Side-chain replacements in a minibinder against PolC-type DNA polymerase III

Our starting design was a helical minibinder of 93 residues, modelled against a PolC-type DNA polymerase III from a Thermoanaerobacterales bacterium, possibly just one domain of the enzyme.

Target sequence: MGNLRRKGNEATANDKNMQTHLELALEAMFRGIGFNKVDLYTSEAGEWKIMPNQRLLPPFSALQGVGINAAEAIVEARKAGPFTSIEDLSIRSRANKTVIEVLKKHGCLDQLTETDQLTLF

Starting binder: SNLEEMARAFTRMGKLARRVKGYSPEARAAPFRRLAEGVEDPELRRALLALVEIAKEFGREYEGLSEEEVERRIEGWSPEVRELFRAMWRMAQ

A model of the two together, with the target as the first chain:
Amino acid sequence: MGNLRRKGNEATANDKNMQTHLELALEAMFRGIGFNKVDLYTSEAGEWKIMPNQRLLPPFSALQGVGINAAEAIVEARKAGPFTSIEDLSIRSRANKTVIEVLKKHGCLDQLTETDQLTLF
Amino acid sequence: SNLEEMARAFTRMGKLARRVKGYSPEARAAPFRRLAEGVEDPELRRALLALVEIAKEFGREYEGLSEEEVERRIEGWSPEVRELFRAMWRMAQ
């Protein structure tokens, strides 16, 4: 890659162009629109949906690294009930390590333990 | 409502994105522009055309940057614009 300092002026021009397009998008449709994070139990595999609070919910497949087949497998697997752990999710949905890492990165798995581990006390 | 049409448009764009996976950012733009140009509502059409340009420029100029460099480049933008861009950037990581 070339010298980023020399591209600074071009980057500034490109930054203004990007700002302009984002302002147009906000004016036309995005102003006042909220986005929920992808959610393990409410997100669809490929369809965006509207949540009761008028926020848009992205599908699993909107996440880079989660293909439509993996997304569909998660949606199908959750029909049998809540996941008890990340291990349980992985087994039931057949999600590979890459998909699990993406879901963790985006906060979808924060409430799950890694394994089904019994705590005596 | 406009929110419902937006959700449907984003869904269709996601399906198209899967079909054109592997195309260069420039080559991907034409099918998305055709989709956007077919929308009858002028405000939604305008927004979708803006999104096509956003996605093209994003891939060209921003996707490979560190978070620190991104924050420096968008510092002068309004808070609302910064938050929209941050959401897009984080989803692309």
């Amino acid at each position: 890659m070339g010298n980023l300092r020399r591209k600074g002026n071009e980057a500034t021009a490109n930054d203004k162009n990007m700002q302009t397009h984002l302002e147009l998008a906000l004016e036309a449709m995005f102003r006042g629109i909220g986005f929920n994070k992808v959610d393990l139990y409410t997100s669809e595999a490929g369809e965006w949906k509207i949540m009761p609070n008028q926020r848009l919910l992205p599908p699993f497949s909107a996440l880079q690294g989660v293909g439509i087949n993996a997304a569909e497998a998660i949606v199908e697997a959750r029909k049998a009930g809540p996941f008890t752990s990340i291990e349980d999710l992985s087994i039931r949905s057949r999600a590979n390590k890459t998909v699990i890492e993406v879901l963790k990165k985006h906060g979808c798995l924060d409430q799950l333990t890694e394994t089904d581990q019994l705590t005596l006390f | 409502s406009n929110l419902e049409e937006m959700a449907r448009a984003f869904t269709r764009m996601g399906k198209l994105a899967r079909r054109v996976k592997g195309y260069s950012p420039e080559a991907r733009a034409a099918p998305f522009r055709r989709l956007a140009e077919g929308v009858e509502d002028p405000e939604l059409r305008r927004a979708l055309l803006a999104l096509v340009e956003i996605a093209k420029e994003f891939g060209r100029e921003y996707e490979g940057l560190s978070e620190e460099e991104v924050e420096r480049r968008i510092e002068g933008w309004s808070p609302e614009v910064r938050e929209l861009f941050r959401a897009m950037w984080r989803m692309a990581q």

All the structures and binding effects here came from computer prediction, and none from an experiment.

The binder's first helix laid L3, M6, A7 and F10 against a largely hydrophobic surface that included target M29, F30, I33, F35, W48, I50 and L56. Its third and fifth helices, along with loop residue W77, covered the target stretch from M18 to R31. Binder R73 and E80 formed salt bridges with target D15 and R31, respectively. Each trial altered the best design so far, which we will call the parent sequence.

1. We began with E63H and E80P, and predicted binding was far stronger. Binder E80, in helix 5, had touched target L26 and paired with R31. Proline gave up the salt bridge and nestled against target E27, F30 and R31, while the loop residue at binder position 63 lost its marginal contact with target Q64. The binder also repositioned, bringing its A50 onto target L22 and L26 and drawing its I54 away from target M18 and H21. A compact, uncharged ring may have suited this surface, although the two replacements could not be credited separately. This variant became the parent sequence.

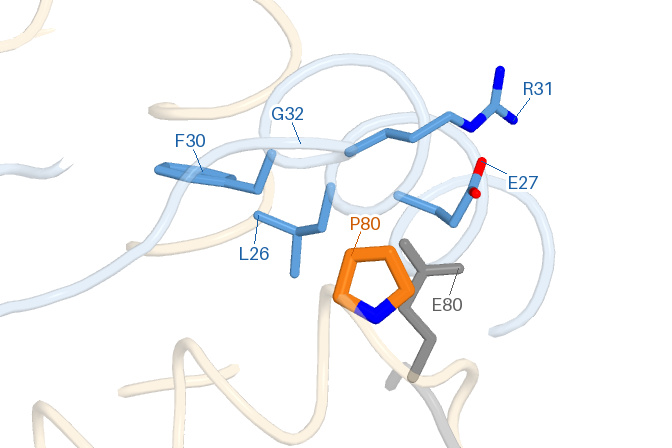
E80P beside target L26, E27, F30, R31 and G32, with the old side chain in gray, the new one in orange and target residues in blue. These views use one predicted model apiece and draw its polar contacts as dashes; the text follows the consensus of the predictions, so the two can differ.

2. With F10I and E43F, the design ranked far worse. Binder F10 had reached from helix 1 to target F30, F35, W48 and L56, and E43 in helix 3 had rested on target M29. The variant could not be placed reliably, so there were no new contacts to inspect. Isoleucine may have filled the aromatic cluster poorly, but either replacement could have been responsible.

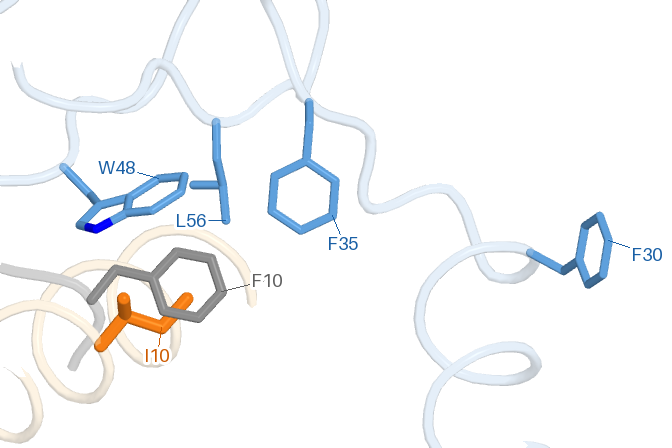
F10I with target F30, F35, W48 and L56.

3. Predicted affinity was much lower for A50P with R90K. Binder A50 had faced target L22 and L26 from helix 3, whereas R90 in helix 5 only grazed target H106. Again, no trustworthy arrangement emerged. Proline lacks the backbone hydrogen that a helix needs, making it the likelier cause, though it was not tested alone.

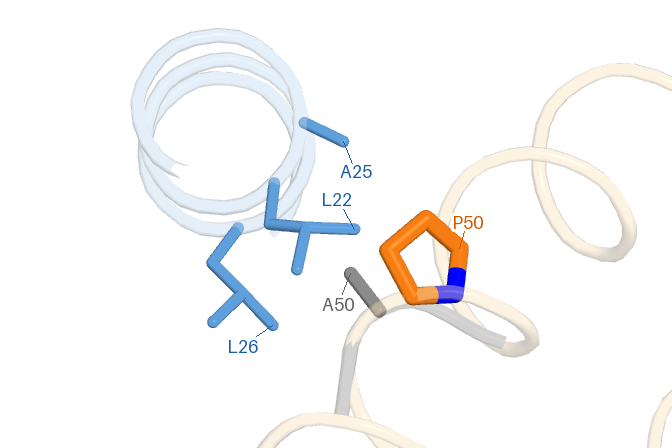
A50P, with the variant overlaid on the earlier design's pose, near target L22, A25 and L26.

4. F10Y, on its own, was expected to reduce affinity sharply. The tyrosine in helix 1 kept target W48 and L56 but lost F30 and F35. The binder moved, and its A50 left target L22 and L26. Since the only addition was a hydroxyl, the hydrophobic cluster probably had little room for it, or no polar partner to offer.

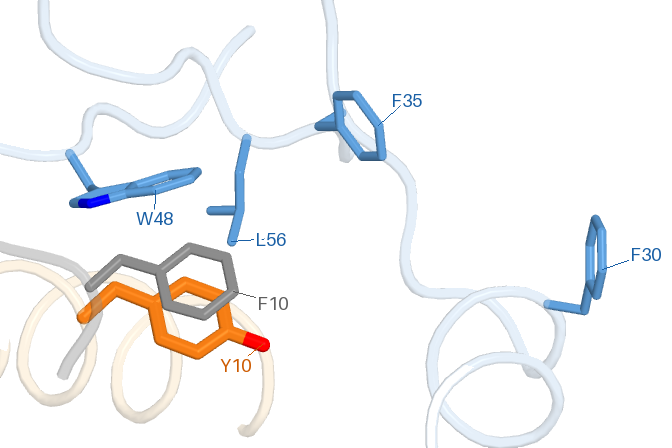
F10Y among target F30, F35, W48 and L56.

5. E53G, in helix 3, ranked far worse than the parent sequence. The glutamate had merely brushed target L22, and glycine made no lasting contact, so direct interactions hardly explained the result. Yet the binder settled differently, with its I54 and F58 on target M18 and its A50 away from target L22 and L26. Glycine's flexibility may have loosened the helix.

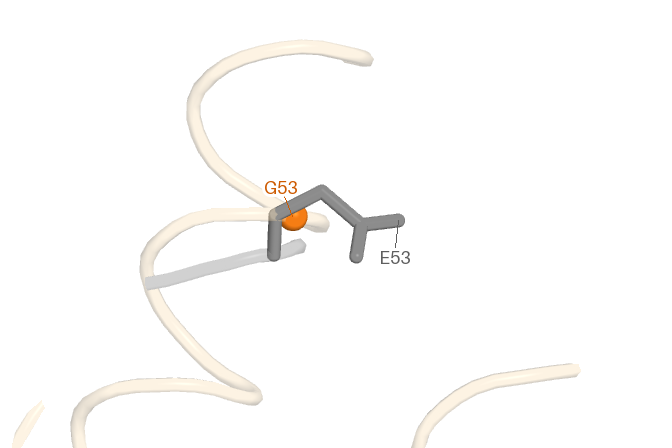
E53G, with the old binder overlaid on the new pose and no target residue near enough to draw.

6. Next came L3N and E43Y, for which predicted binding was far weaker. Binder L3 had tucked the start of helix 1 against target I33, I50, Q54 and L56, and binder E43 had met target M29. The variant's position was too uncertain to interpret. A polar amide would plausibly fit those greasy neighbours badly, but the bulky tyrosine might equally have interfered.

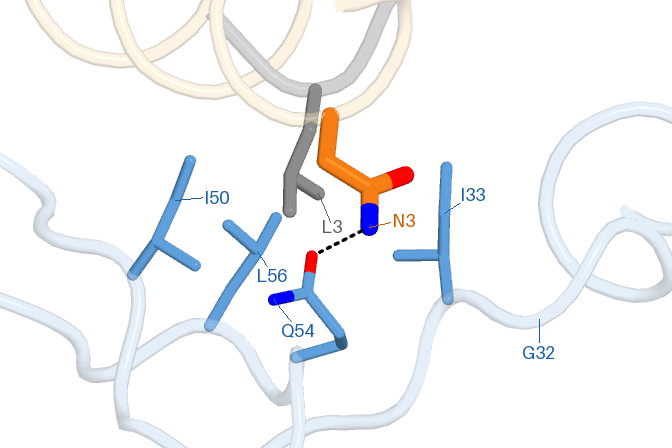
L3N with target G32, I33, I50, Q54 and L56.

7. A47R lowered predicted affinity considerably. The small alanine in helix 3 had sat against target M29. Arginine kept that neighbour, reached target A28 and hydrogen-bonded to its backbone. However, the binder was displaced, separating its M6 from target M29 and its A50 from target L22 and L26. The long side chain apparently cost more in close fit than its hydrogen bond returned.

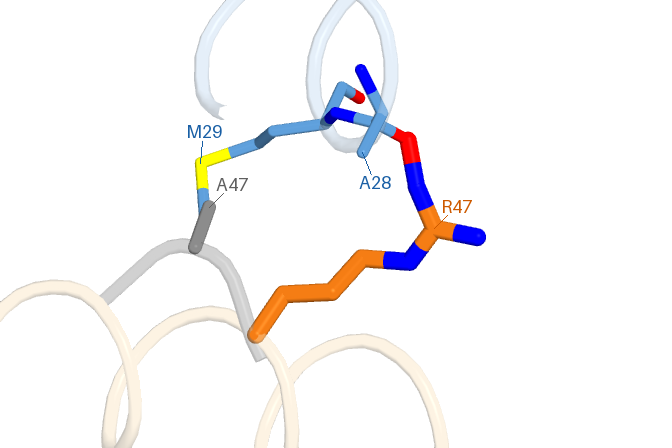
A47R near target A28 and M29, with the old binder overlaid on the new pose.

8. S78R left predicted binding essentially unchanged. This binder loop position had made a backbone hydrogen bond with target E23, and arginine instead formed a salt bridge with target E27. Meanwhile, binder V81 took over from W77 in touching target E23. The gains and losses may have cancelled, and the parent sequence kept its serine.

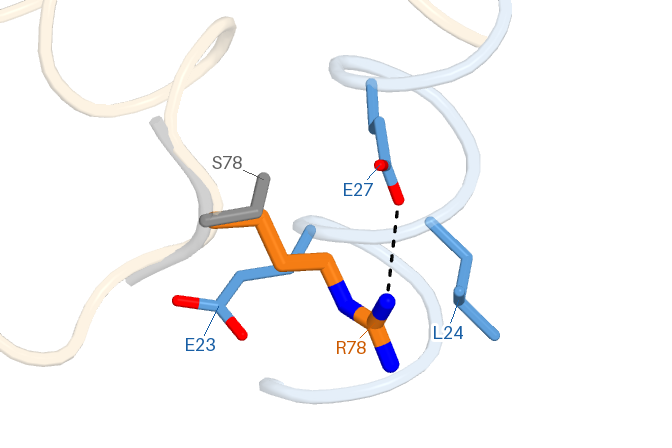
S78R beside target E23, L24 and E27.

9. For A92P, the ranking was far worse. At the end of binder helix 5, proline made fuller contact with target Q64 than alanine had. But the binder changed its seating, and although its R73 regained the salt bridge with target D15, its M6 and L44 both left target M29. Proline may have distorted the end of the helix enough to disturb distant packing.

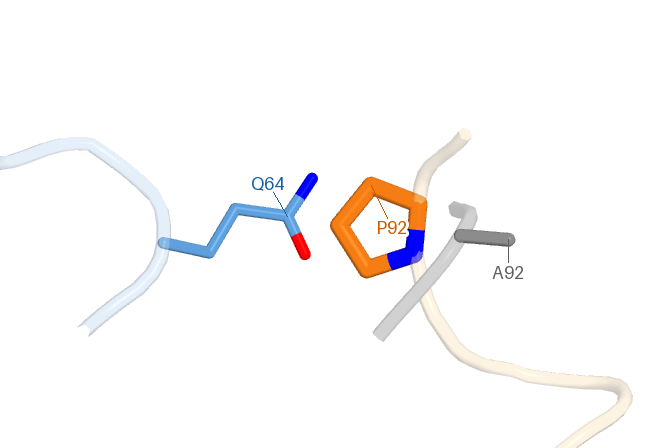
A92P next to target Q64, with the old binder overlaid on the new pose.

10. E4L ranked about level with the parent sequence. Glutamate and leucine both leaned from binder helix 1 onto target I50, and the other contacts stayed as they were. Extra hydrophobicity seemed to add nothing here, perhaps because the carbon stem of glutamate already supplied the contact. The replacement was not carried forward.

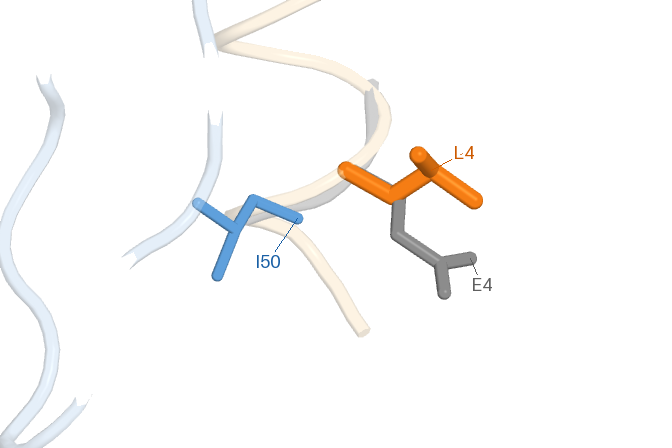
E4L against target I50.

11. Together, E4R and L51R were expected to reduce affinity greatly. Arginine at binder position 4 scarcely reached target I50, and arginine at position 51, in helix 3, lost the leucine's faint contact with target L26. The binder slid, returning its I54 to target M18 and H21 and taking its A50 off target L22 and L26. L51 might have supported the binder's own core, but the two effects were not separated.

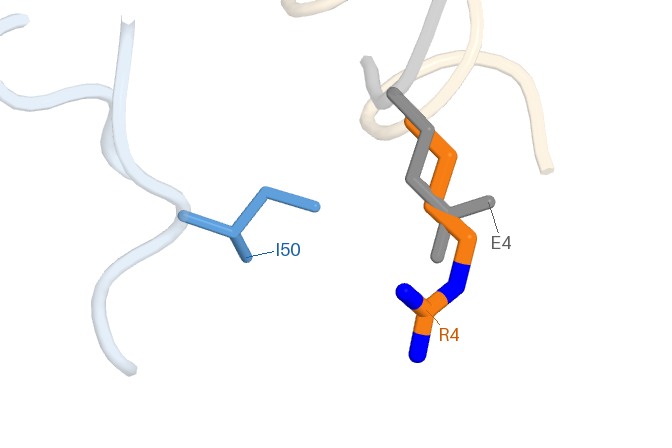
E4R near target I50.

12. The pair M6R and A47F gave far weaker predicted binding. Binder M6 had spanned target M29, F30, I33 and L56. Arginine kept only I33 of these and added a hydrogen bond to the backbone of target G32. Phenylalanine at binder position 47 traded target M29 for A25, A28, I33 and F35. In the rearranged complex, binder F10 also lost target F30. Both replacements put larger groups near the same patch, and either could have disrupted it.

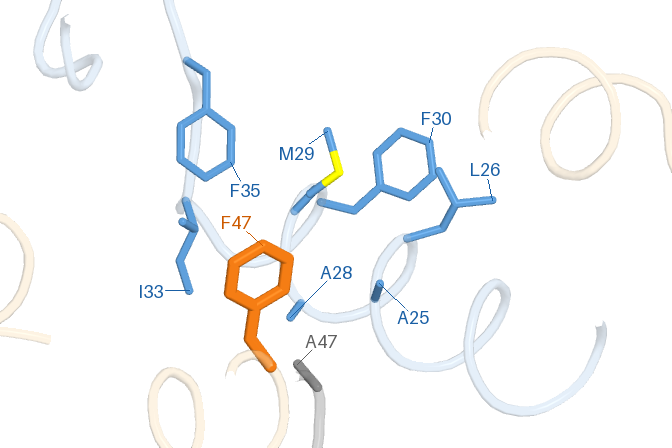
A47F with target A25, L26, A28, M29, F30, I33 and F35.

13. Predicted affinity fell steeply with M6F. From helix 1, phenylalanine still met target M29, F30 and I33, but no longer L56. The binder moved as well, parting its F10 from target F30 and its L44 from target M29. Hydrophobicity alone was evidently insufficient, and methionine's slim, flexible chain probably fitted where a rigid ring could not.

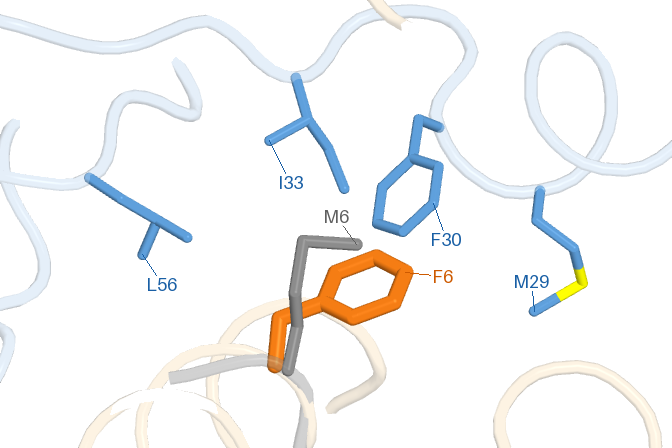
M6F among target M29, F30, I33 and L56.

14. E53D ranked far below the parent sequence. Aspartate preserved the charge but lost the glancing contact with target L22. As with glycine, binder I54 and F58 moved onto target M18 while binder A50 left target L22 and L26. So slight a direct contact was a poor explanation. Both glycine and aspartate favor helices less than glutamate does, which suggested a role in holding helix 3 in shape.

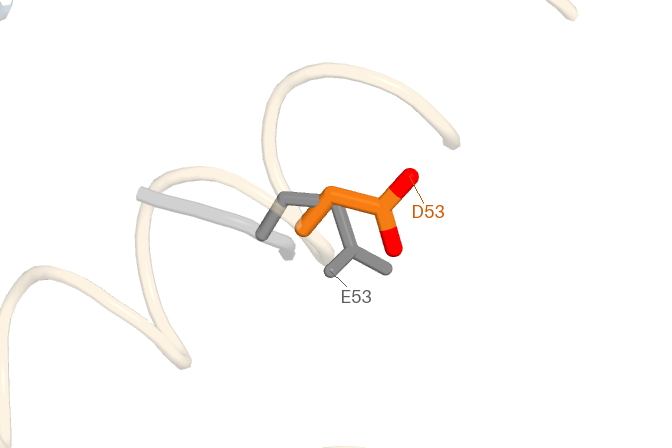
E53D, with the old binder overlaid on the new pose and no target residue within drawing range.

15. With W77F, predicted affinity was higher. The tryptophan, in the binder loop before helix 5, had lain against target E23. Phenylalanine retained that contact and added target M1, while binder R18 gained a hydrogen bond to the backbone of target S61. The smaller, nonpolar ring may have fitted more comfortably beside the methionine. This variant became the new parent sequence.

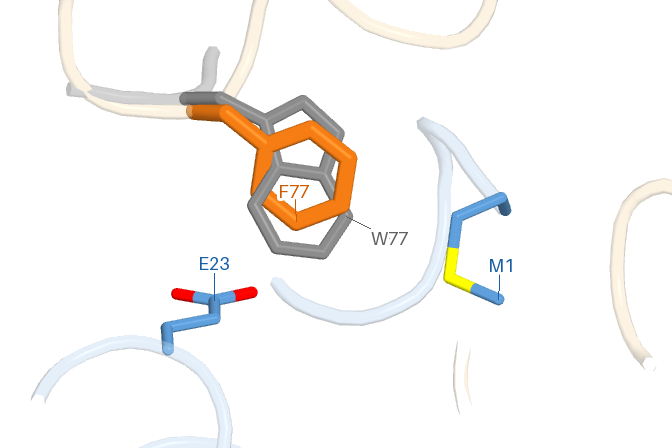
W77F with target M1 and E23.

16. Combining L3V with Q93E made predicted binding weaker. Valine in helix 1 held on to target I50 and L56 but lost I33 and Q54, although binder A7 picked up target I50. At the binder's C terminus, glutamate kept the backbone hydrogen bond to target K105. The shorter reach of valine was the more visible explanation, but the added charge could also have contributed.

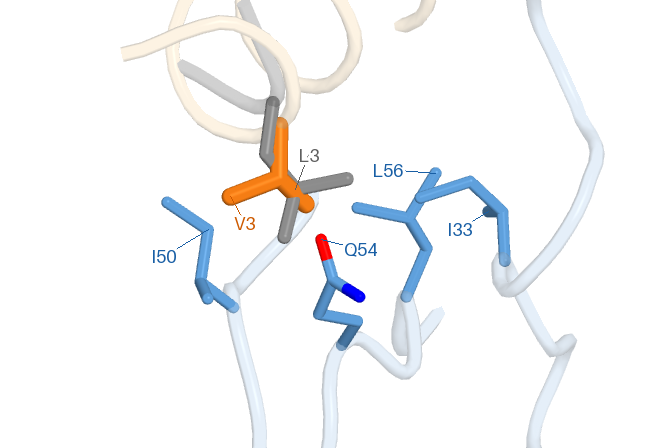
L3V with target I33, I50, Q54 and L56.

17. A47Y was expected to reduce affinity substantially. In the current parent sequence, this helix 3 alanine touched target L26 and M29, whereas tyrosine lay against A25, A28 and M29. The binder was reoriented, losing the contacts of its A7 with target W48, its R18 with target S61 and its A50 with target L22. Like arginine and phenylalanine before it, tyrosine seemed too large for this close approach.

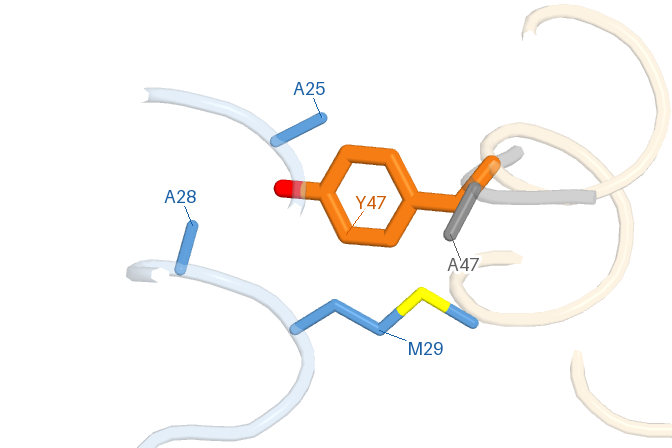
A47Y near target A25, A28 and M29, with the old binder overlaid on the new pose.

18. P80Q ranked far worse. Proline in helix 5 had fitted against target E27, F30 and R31, while glutamine only skimmed F30 and G32. Binder L44 also lost target M29, and binder A50 lost target L22 and L26. This single replacement showed that the proline mattered in the predictions, presumably through its compact shape or its restraint of the backbone at the start of the helix.

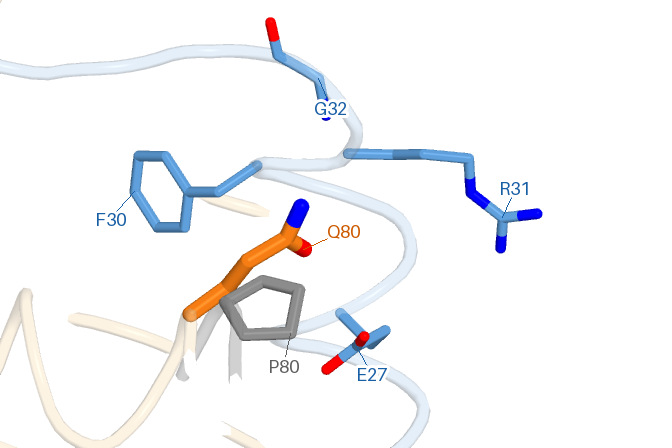
P80Q with target E27, F30, R31 and G32.

The best design overall was the one from trial 15, carrying E63H, E80P and W77F. It ranked far better than the starting design, and its interface was predicted with confidence.

Final binder: SNLEEMARAFTRMGKLARRVKGYSPEARAAPFRRLAEGVEDPELRRALLALVEIAKEFGREYHGLSEEEVERRIEGFSPPVRELFRAMWRMAQ

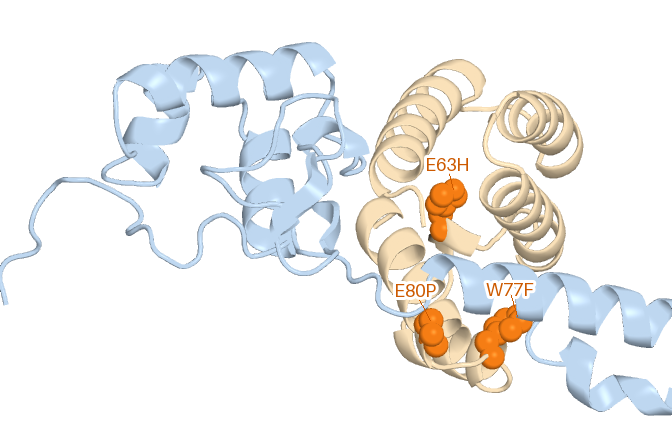
The whole final complex, with the target in pale blue, the binder in pale orange and side chains that differ from the start as orange spheres.

What, then, did this target want? The predictions favored closely fitted hydrophobic side chains on the surface formed by target F30, I33, F35, W48, I50 and L56. That meant phenylalanine without a hydroxyl at binder position 10, flexible methionine at 6 and, less certainly, leucine at 3. Against target L22, L26 and M29, they favored small residues: alanine at binder position 47 and probably at 50, whose contacts vanished in many of the poorer variants. They also preferred proline at binder position 80, against target E27, F30 and R31, and phenylalanine over tryptophan at 77, beside target M1 and E23.

Binder positions 4 and 78 tolerated leucine and arginine, respectively, without predicted gain. The predictions argued against bulk at binder position 47, glycine or aspartate in place of E53, and proline at 92 or, probably, 50. A new hydrogen bond or salt bridge was no guarantee of improvement, and the favored designs were those that kept the close nonpolar fit around target L22 to F30.